Side-chain replacements in a minibinder against cytochrome c-554(547)

The target is cytochrome c-554(547) from Halothiobacillus neapolitanus: AGDAAAGKTLYDASCASCHGMQAQGQGMFPKLAGLTSERIKTTLVAFKSGDTATLKKEGLGGPMSAIMAPNAAGLSEQDMDNLSAYIATLK

The starting binder has 82 residues in three helices: SLREAAEVIEEIGWLFADVFREIHANPGDGRRRRILMGFIHKLNRKIDQLRAAKSARERRRIMRQARRLMRELRRLLRRYAQ

Modelled complex:
Amino acid sequence: AGDAAAGKTLYDASCASCHGMQAQGQGMFPKLAGLTSERIKTTLVAFKSGDTATLKKEGLGGPMSAIMAPNAAGLSEQDMDNLSAYIATLK
Amino acid sequence: SLREAAEVIEEIGWLFADVFREIHANPGDGRRRRILMGFIHKLNRKIDQLRAAKSARERRRIMRQARRLMRELRRLLRRYAQ
């Protein structure tokens, strides 16, 4: 289960510079606000594991997977649960 | 053309991948990270501008600006790789 407060701390430190403080997206970096916790978790797992099939289904093939893979590589399962819980609170 | 704009955006994406690879290879170098993130933010603004552009002339101008930033960033990444 994810801890949204821990997720916010990690998001602000590691994700917000690209995706925005409210996960609204900017430039190359898509909006994350409005996505379900499940969708976010599945996508993070796919980036970390290199699951290109899942990423292509989500429209995240090509450079986006290459951008996010190093950013996802250091995330633990708990980190991903926490981020997913937090981001899901953003609309 | 619209196809040229899409190609520039994809090139920026692959260059961003190189940037994040460099950042993660040198996690203790905050100055390097800040400089590289500055380029990321500038290029993101060009992507937003390019998507919002209403004429081919405007798109070409924005693409020229983006390509200049990309050349600077590539040169910097090469220097860091030495």

The site has two largely nonpolar parts. Binder helix 1 lies along target Gly62, Pro63, Ala66, Ile67, Pro70 and Asn71. Helix 2 meets the target loop from Gln26 to Phe29, near Ser17 and Cys18, which offers backbone hydrogen bonds as well as hydrophobic side chains. All structures and outcomes here are computed, not measured.

Candidate 1 changes binder Glu10 to Asp, Gly13 to Ala, Trp14 to Ala and Arg64 to Lys. Glu10 rests on target Pro63, Trp14 covers Gly62, Pro63 and Ala66, Gly13 grazes the target, and Arg64 has no lasting contact. The set is predicted to impair binding and is dropped. No reliable pose emerges, although losing the broad indole surface is a plausible cause.

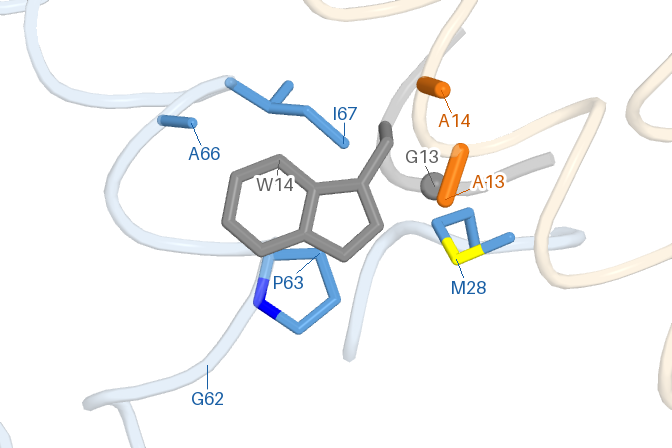
Binder Gly13 to Ala and Trp14 to Ala near target Pro63, Ala66 and Ile67, with old side chains gray, new ones orange and target residues blue. Here and below, any dashes link polar atoms that lie close in one sampled model; some don't hold up in repeat predictions, and the text doesn't count them.

Candidate 2 changes binder Trp14 to Arg, Ala17 to Ile and Arg51 to Lys. Beside the Trp14 patch, Ala17 sits against target Ala66 and Ile67, while Arg51 hydrogen-bonds to the target Gly27 backbone. These replacements are expected to hurt and are not kept. The binder's placement becomes uncertain; Ile may be too bulky for position 17.

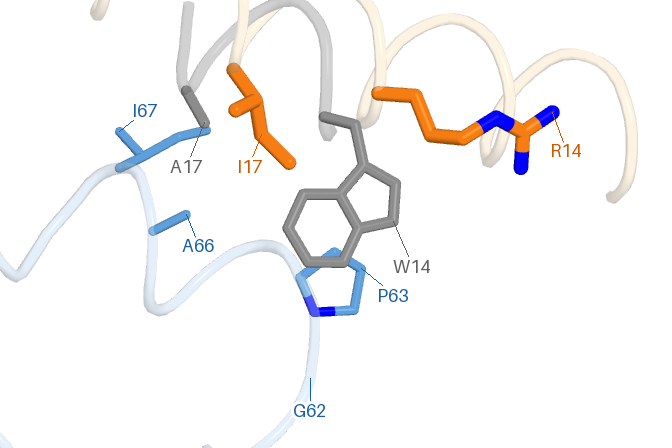
Binder Ala17 to Ile and Trp14 to Arg, with target Pro63, Ala66 and Ile67.

Candidate 3 combines binder Glu10 to Leu and Trp14 to Glu, both over target Pro63, with His24 to Asp and Ile47 to Asn. His24 contacts target Pro70 and Asn71, and Ile47 lies on target Gly27 and Met28. The combination is predicted to destabilize the complex greatly. It yields no dependable pose, perhaps because three packing residues become charged or more polar.

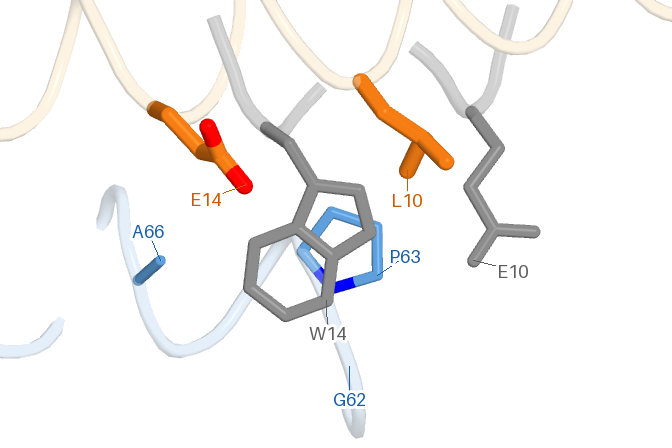
Binder Trp14 to Glu and Glu10 to Leu, with target Gly62, Pro63 and Ala66.

Candidate 4 changes binder Phe20 to Trp, Asn44 to Trp and Ile47 to Val. Phe20 touches target Cys18, Phe29 and Ile67; the other two meet the target loop, where Asn44 hydrogen-bonds to the Met28 backbone. Predicted binding diminishes sharply. The new contacts cannot be assigned, but two added indoles could overcrowd the interface.

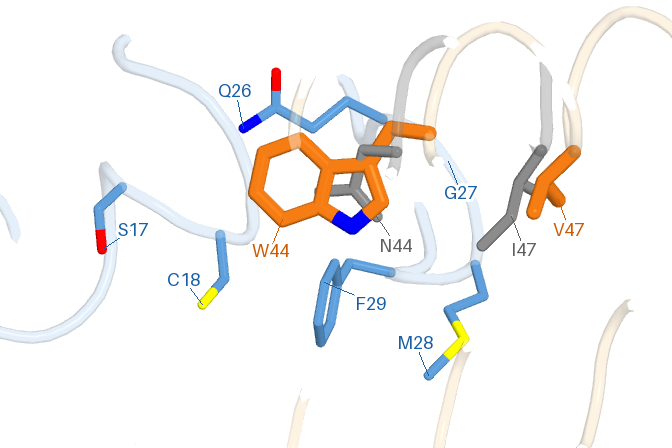
Binder Asn44 to Trp and Ile47 to Val beside target Gln26 through Phe29.

Candidate 5 changes binder Glu10 to Leu, Trp14 to Lys, Ala17 to Ile and Asp48 to Glu. The first three face the target around Pro63 and Ala66, and Asp48 hydrogen-bonds to the target Gly27 backbone. The set is expected to hurt, so the start remains the best design so far. Without a trustworthy pose, the cause is unresolved.

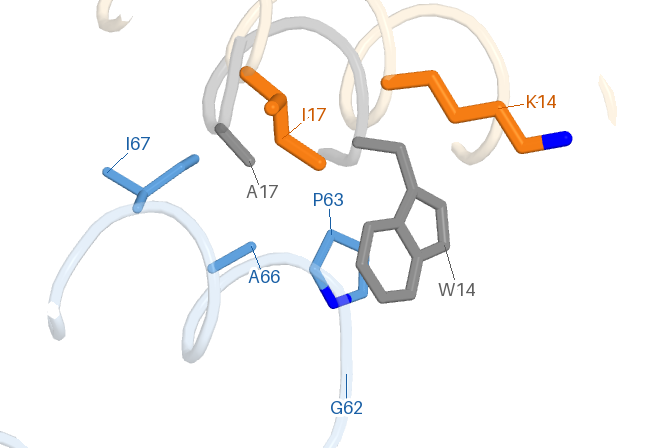
Binder Ala17 to Ile and Trp14 to Lys, with target Pro63, Ala66 and Ile67.

Candidate 6 changes binder Phe20 to Met, His41 to Gln and Asn44 to Ser. Phe20 and Asn44 both touch target Phe29, while His41 only brushes target Ser17. The replacements are predicted to stabilize the complex and are carried forward. Met20 lies against target Ile67 and Pro70, Gln41 hydrogen-bonds to target Gln26 and the Ser17 backbone, and Ser44 contacts Gln26. The new polar contacts may outweigh the loss of those that binder Ile12 and Asn44 made with target Met28, though no replacement is tested alone.

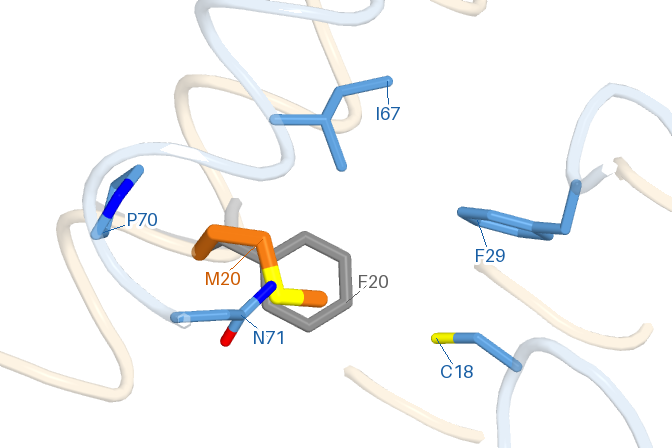
Binder Phe20 to Met among target Cys18, Phe29, Ile67 and Pro70.

Candidate 7 changes binder Leu2 to Asn, Ala6 to Glu, Gly30 to Leu and Ala56 to Lys, none in regular contact with the target. This set is predicted to improve binding and joins the best design so far. The new residues also stay off the target, so contacts do not explain the gain.

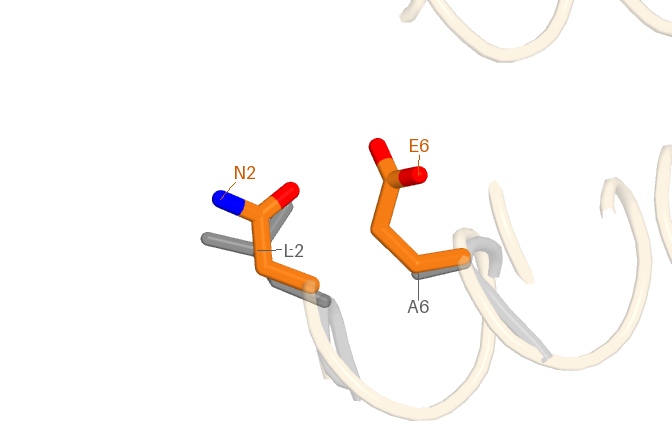
Binder Leu2 to Asn and Ala6 to Glu, with no target residue near enough to draw.

Candidate 8 changes binder Asn2 to Leu, Val8 to Leu, Gln41 to His and Ala81 to Arg. Only Gln41 engages the target, at Ser17 and Gln26. The changes are predicted to diminish binding and are discarded. His41 keeps the Ser17 bond, but it and binder Ser44 both lose target Gln26, while binder Ile12 regains target Met28. This suggests that holding Gln26 matters, although the other replacements may contribute.

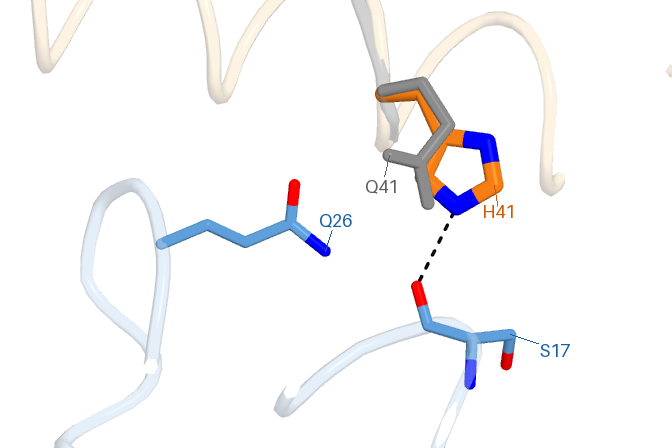
Binder Gln41 to His, with target Ser17 and Gln26.

Candidate 9 changes binder Ser44 to Ala, Ile47 to Val, Leu77 to Val and Ala81 to Lys. Ser44 touches target Gln26, Ile47 touches Gly27 and Met28, and the others lie outside the interface. The group is expected to hurt. Val47 keeps its partners, but Ala44 merely skims target Gly27 and Phe29, and target Met28 trades binder Phe16 for Ile9 and Ile12. Losing the Gln26 contact may again be costly.

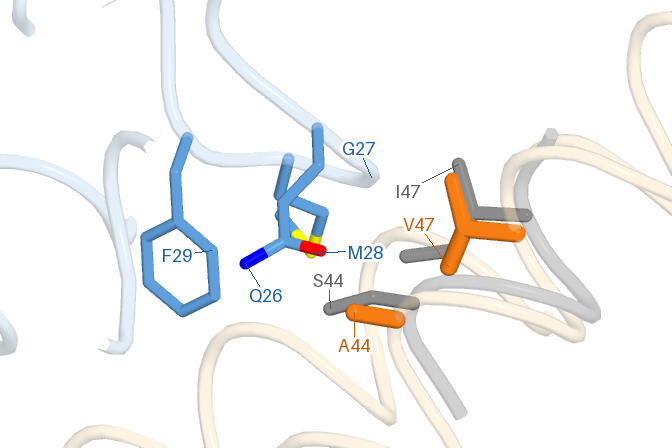
Binder Ile47 to Val and Ser44 to Ala beside target Gln26 through Phe29.

Candidate 10 changes binder Ala17 to Val, Ser44 to Asn and Ile47 to Ala. Ala17 adjoins target Ala66 and Ile67, while the other two span target Gln26 to Met28. Strong destabilization is predicted, with no well-defined pose. Val may crowd the target helix while Ala leaves a gap over the loop.

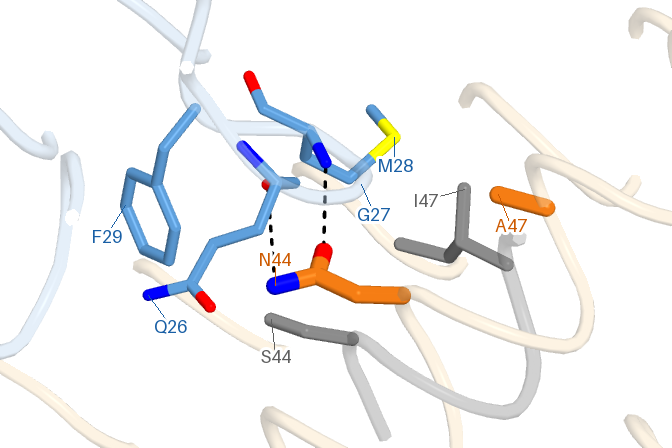
Binder Ser44 to Asn and Ile47 to Ala beside target Gln26 through Phe29.

Candidate 11 changes only binder Phe16 to Ile. The ring reaches target Met28, Phe29 and Ile67. The replacement is predicted to impair binding slightly, leaving candidate 7 the best design so far. Ile16 retains Phe29 and Ile67 but misses Met28, probably because it is shorter.

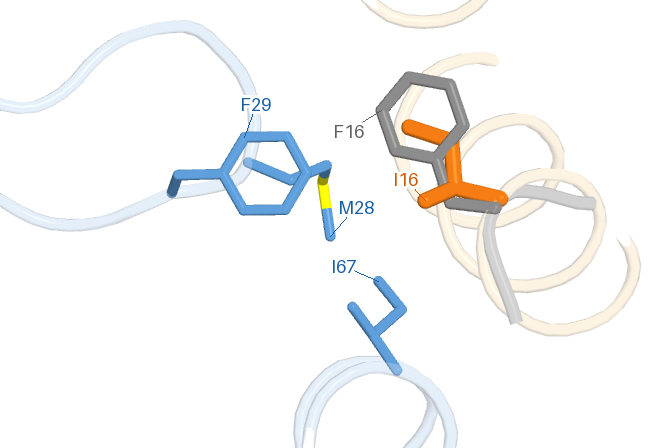
Binder Phe16 to Ile, with target Met28, Phe29 and Ile67.

Candidate 12 changes binder His24 to Phe. His24 rests on target Pro70 and hydrogen-bonds to Asn71. The replacement is predicted to boost binding and is kept. Phe24 gives up that bond and lies against both residues, while binder Ala17 loses touch with target Ile67. A nonpolar ring beside the proline appears to be worth more than the hydrogen bond.

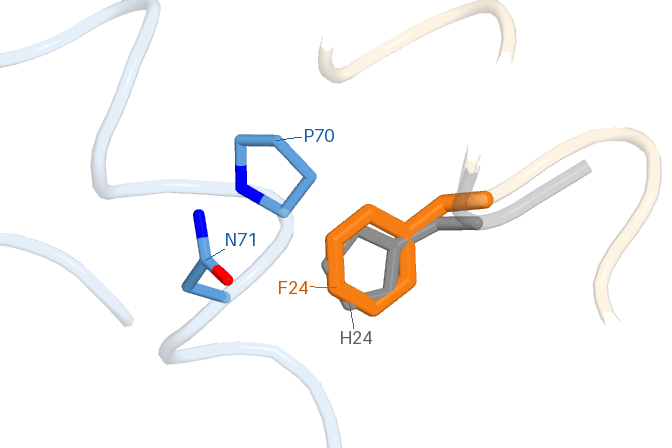
Binder His24 to Phe, with target Pro70 and Asn71.

Candidate 13 changes binder Glu10 to Leu, Gly13 to Leu, Ala17 to Trp and Phe24 to Lys. These residues line the target from Pro63 to Asn71, with Gly13 scarcely touching it. The set is expected to hurt badly. The pose is unreliable, but added bulk at positions 13 and 17 could hold helix 1 away, and Lys removes the ring beside target Pro70.

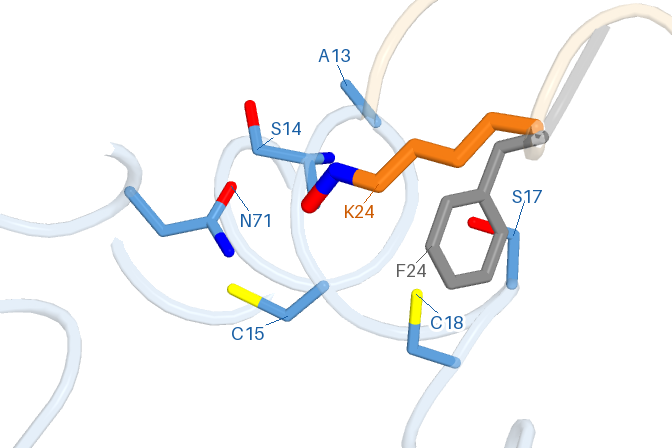
Binder Phe24 to Lys, with the old binder overlaid on the new pose, near target Cys15, Ser17, Cys18 and Asn71.

Candidate 14 changes binder Phe16 to Asn, Ile40 to Phe and Gln41 to Ser. Phe16 and Ile40 share target Phe29, and Gln41 bonds to target Ser17 and Gln26. Together they are predicted to impair binding severely. No clear binding arrangement results; plausibly Asn suits the hydrophobic patch poorly, Phe is too large and Ser too short.

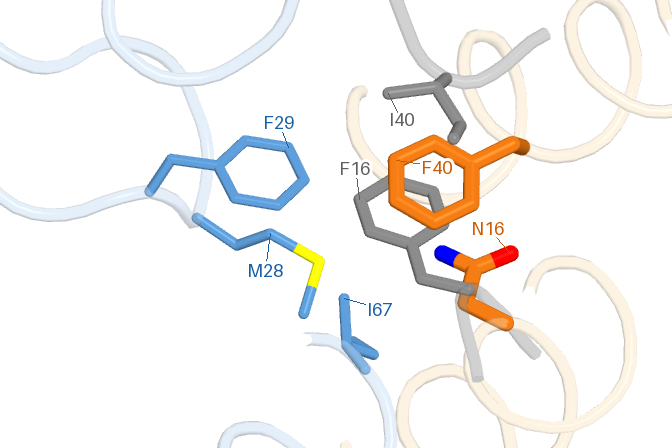
Binder Phe16 to Asn and Ile40 to Phe, with target Met28, Phe29 and Ile67.

Candidate 15 changes binder Asp48, which hydrogen-bonds to the target Gly27 backbone, to Gln. This alone is predicted to destabilize the complex greatly. Gln48 hardly reaches Gly27, and binder Gln41 loses its bond to target Gln26, though binder Ala17 regains target Ile67. The short carboxylate probably anchors helix 2 on the loop in a way the longer, neutral amide cannot.

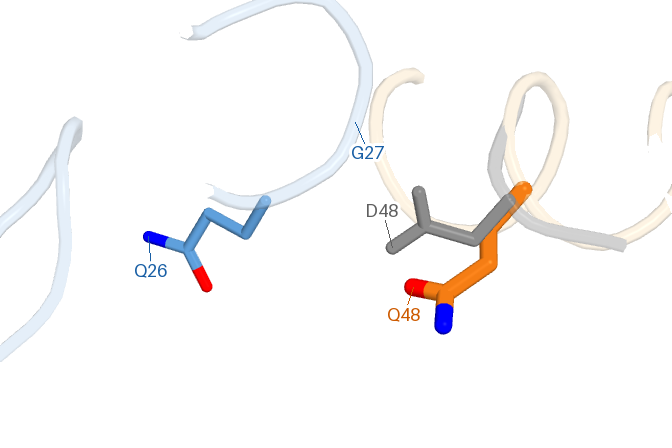
Binder Asp48 to Gln, with target Gln26 and Gly27.

Candidate 16 changes binder Ile40, which leans on target Phe29, to Tyr. The replacement is predicted to diminish binding steeply. Tyr40 keeps Phe29 and adds packing and backbone hydrogen bonds with target Ser17 and Cys18. However, binder Trp14, Met20 and Gln41 lose target Ala66, Ile67 and Gln26, respectively. The larger side chain seems to gain local contacts by disturbing the wider fit.

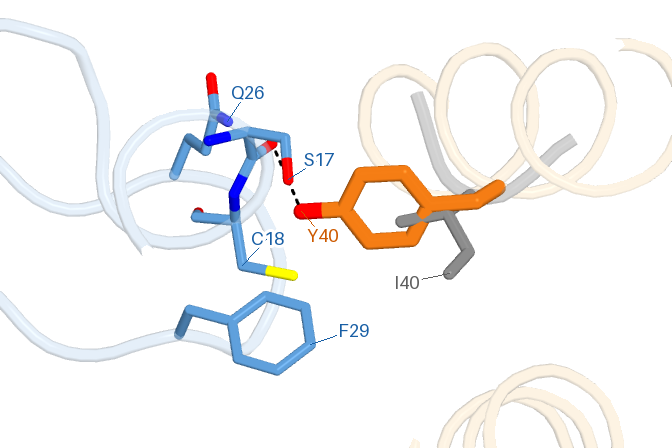
Binder Ile40 to Tyr, with target Ser17, Cys18, Gln26 and Phe29.

The best design overall is candidate 12, which adds Phe24 to the replacements of candidates 6 and 7. It is predicted to bind far better than the start, with a confidently modelled interface.

Its sequence is: SNREAEEVIEEIGWLFADVMREIFANPGDLRRRRILMGFIQKLSRKIDQLRAAKSKRERRRIMRQARRLMRELRRLLRRYAQ

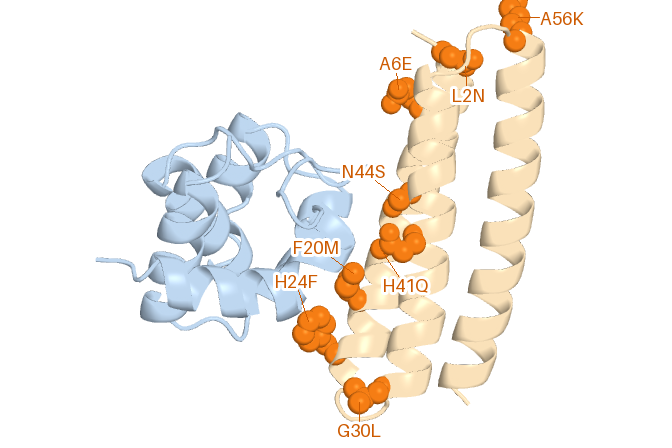
The final complex, with the target pale blue, the binder pale orange and side chains that differ from the start as orange spheres.

On binder helix 1, the predictions favor hydrophobic coverage: Trp14 beside Glu10 over target Pro63, Phe16 across target Met28, Phe29 and Ile67, Met20 on target Ile67, and Phe24 on target Pro70 and Asn71. Retaining Trp14 and keeping positions 13 and 17 small appear preferable, though that evidence comes only from combined replacements.

On binder helix 2, they favor medium-sized nonpolar residues, with Met37 on target Ser17, Ile40 on Phe29 and Ile47 on Gly27 and Met28. Polar binder residues complete the fit: Gln41 and Ser44 engage target Gln26, while Asp48 and Arg51 bond to the Gly27 backbone. The predictions argue most directly against Tyr at binder position 40 and Gln at 48, and more tentatively against charge at 24, bulk at 44 and shorter side chains at 47.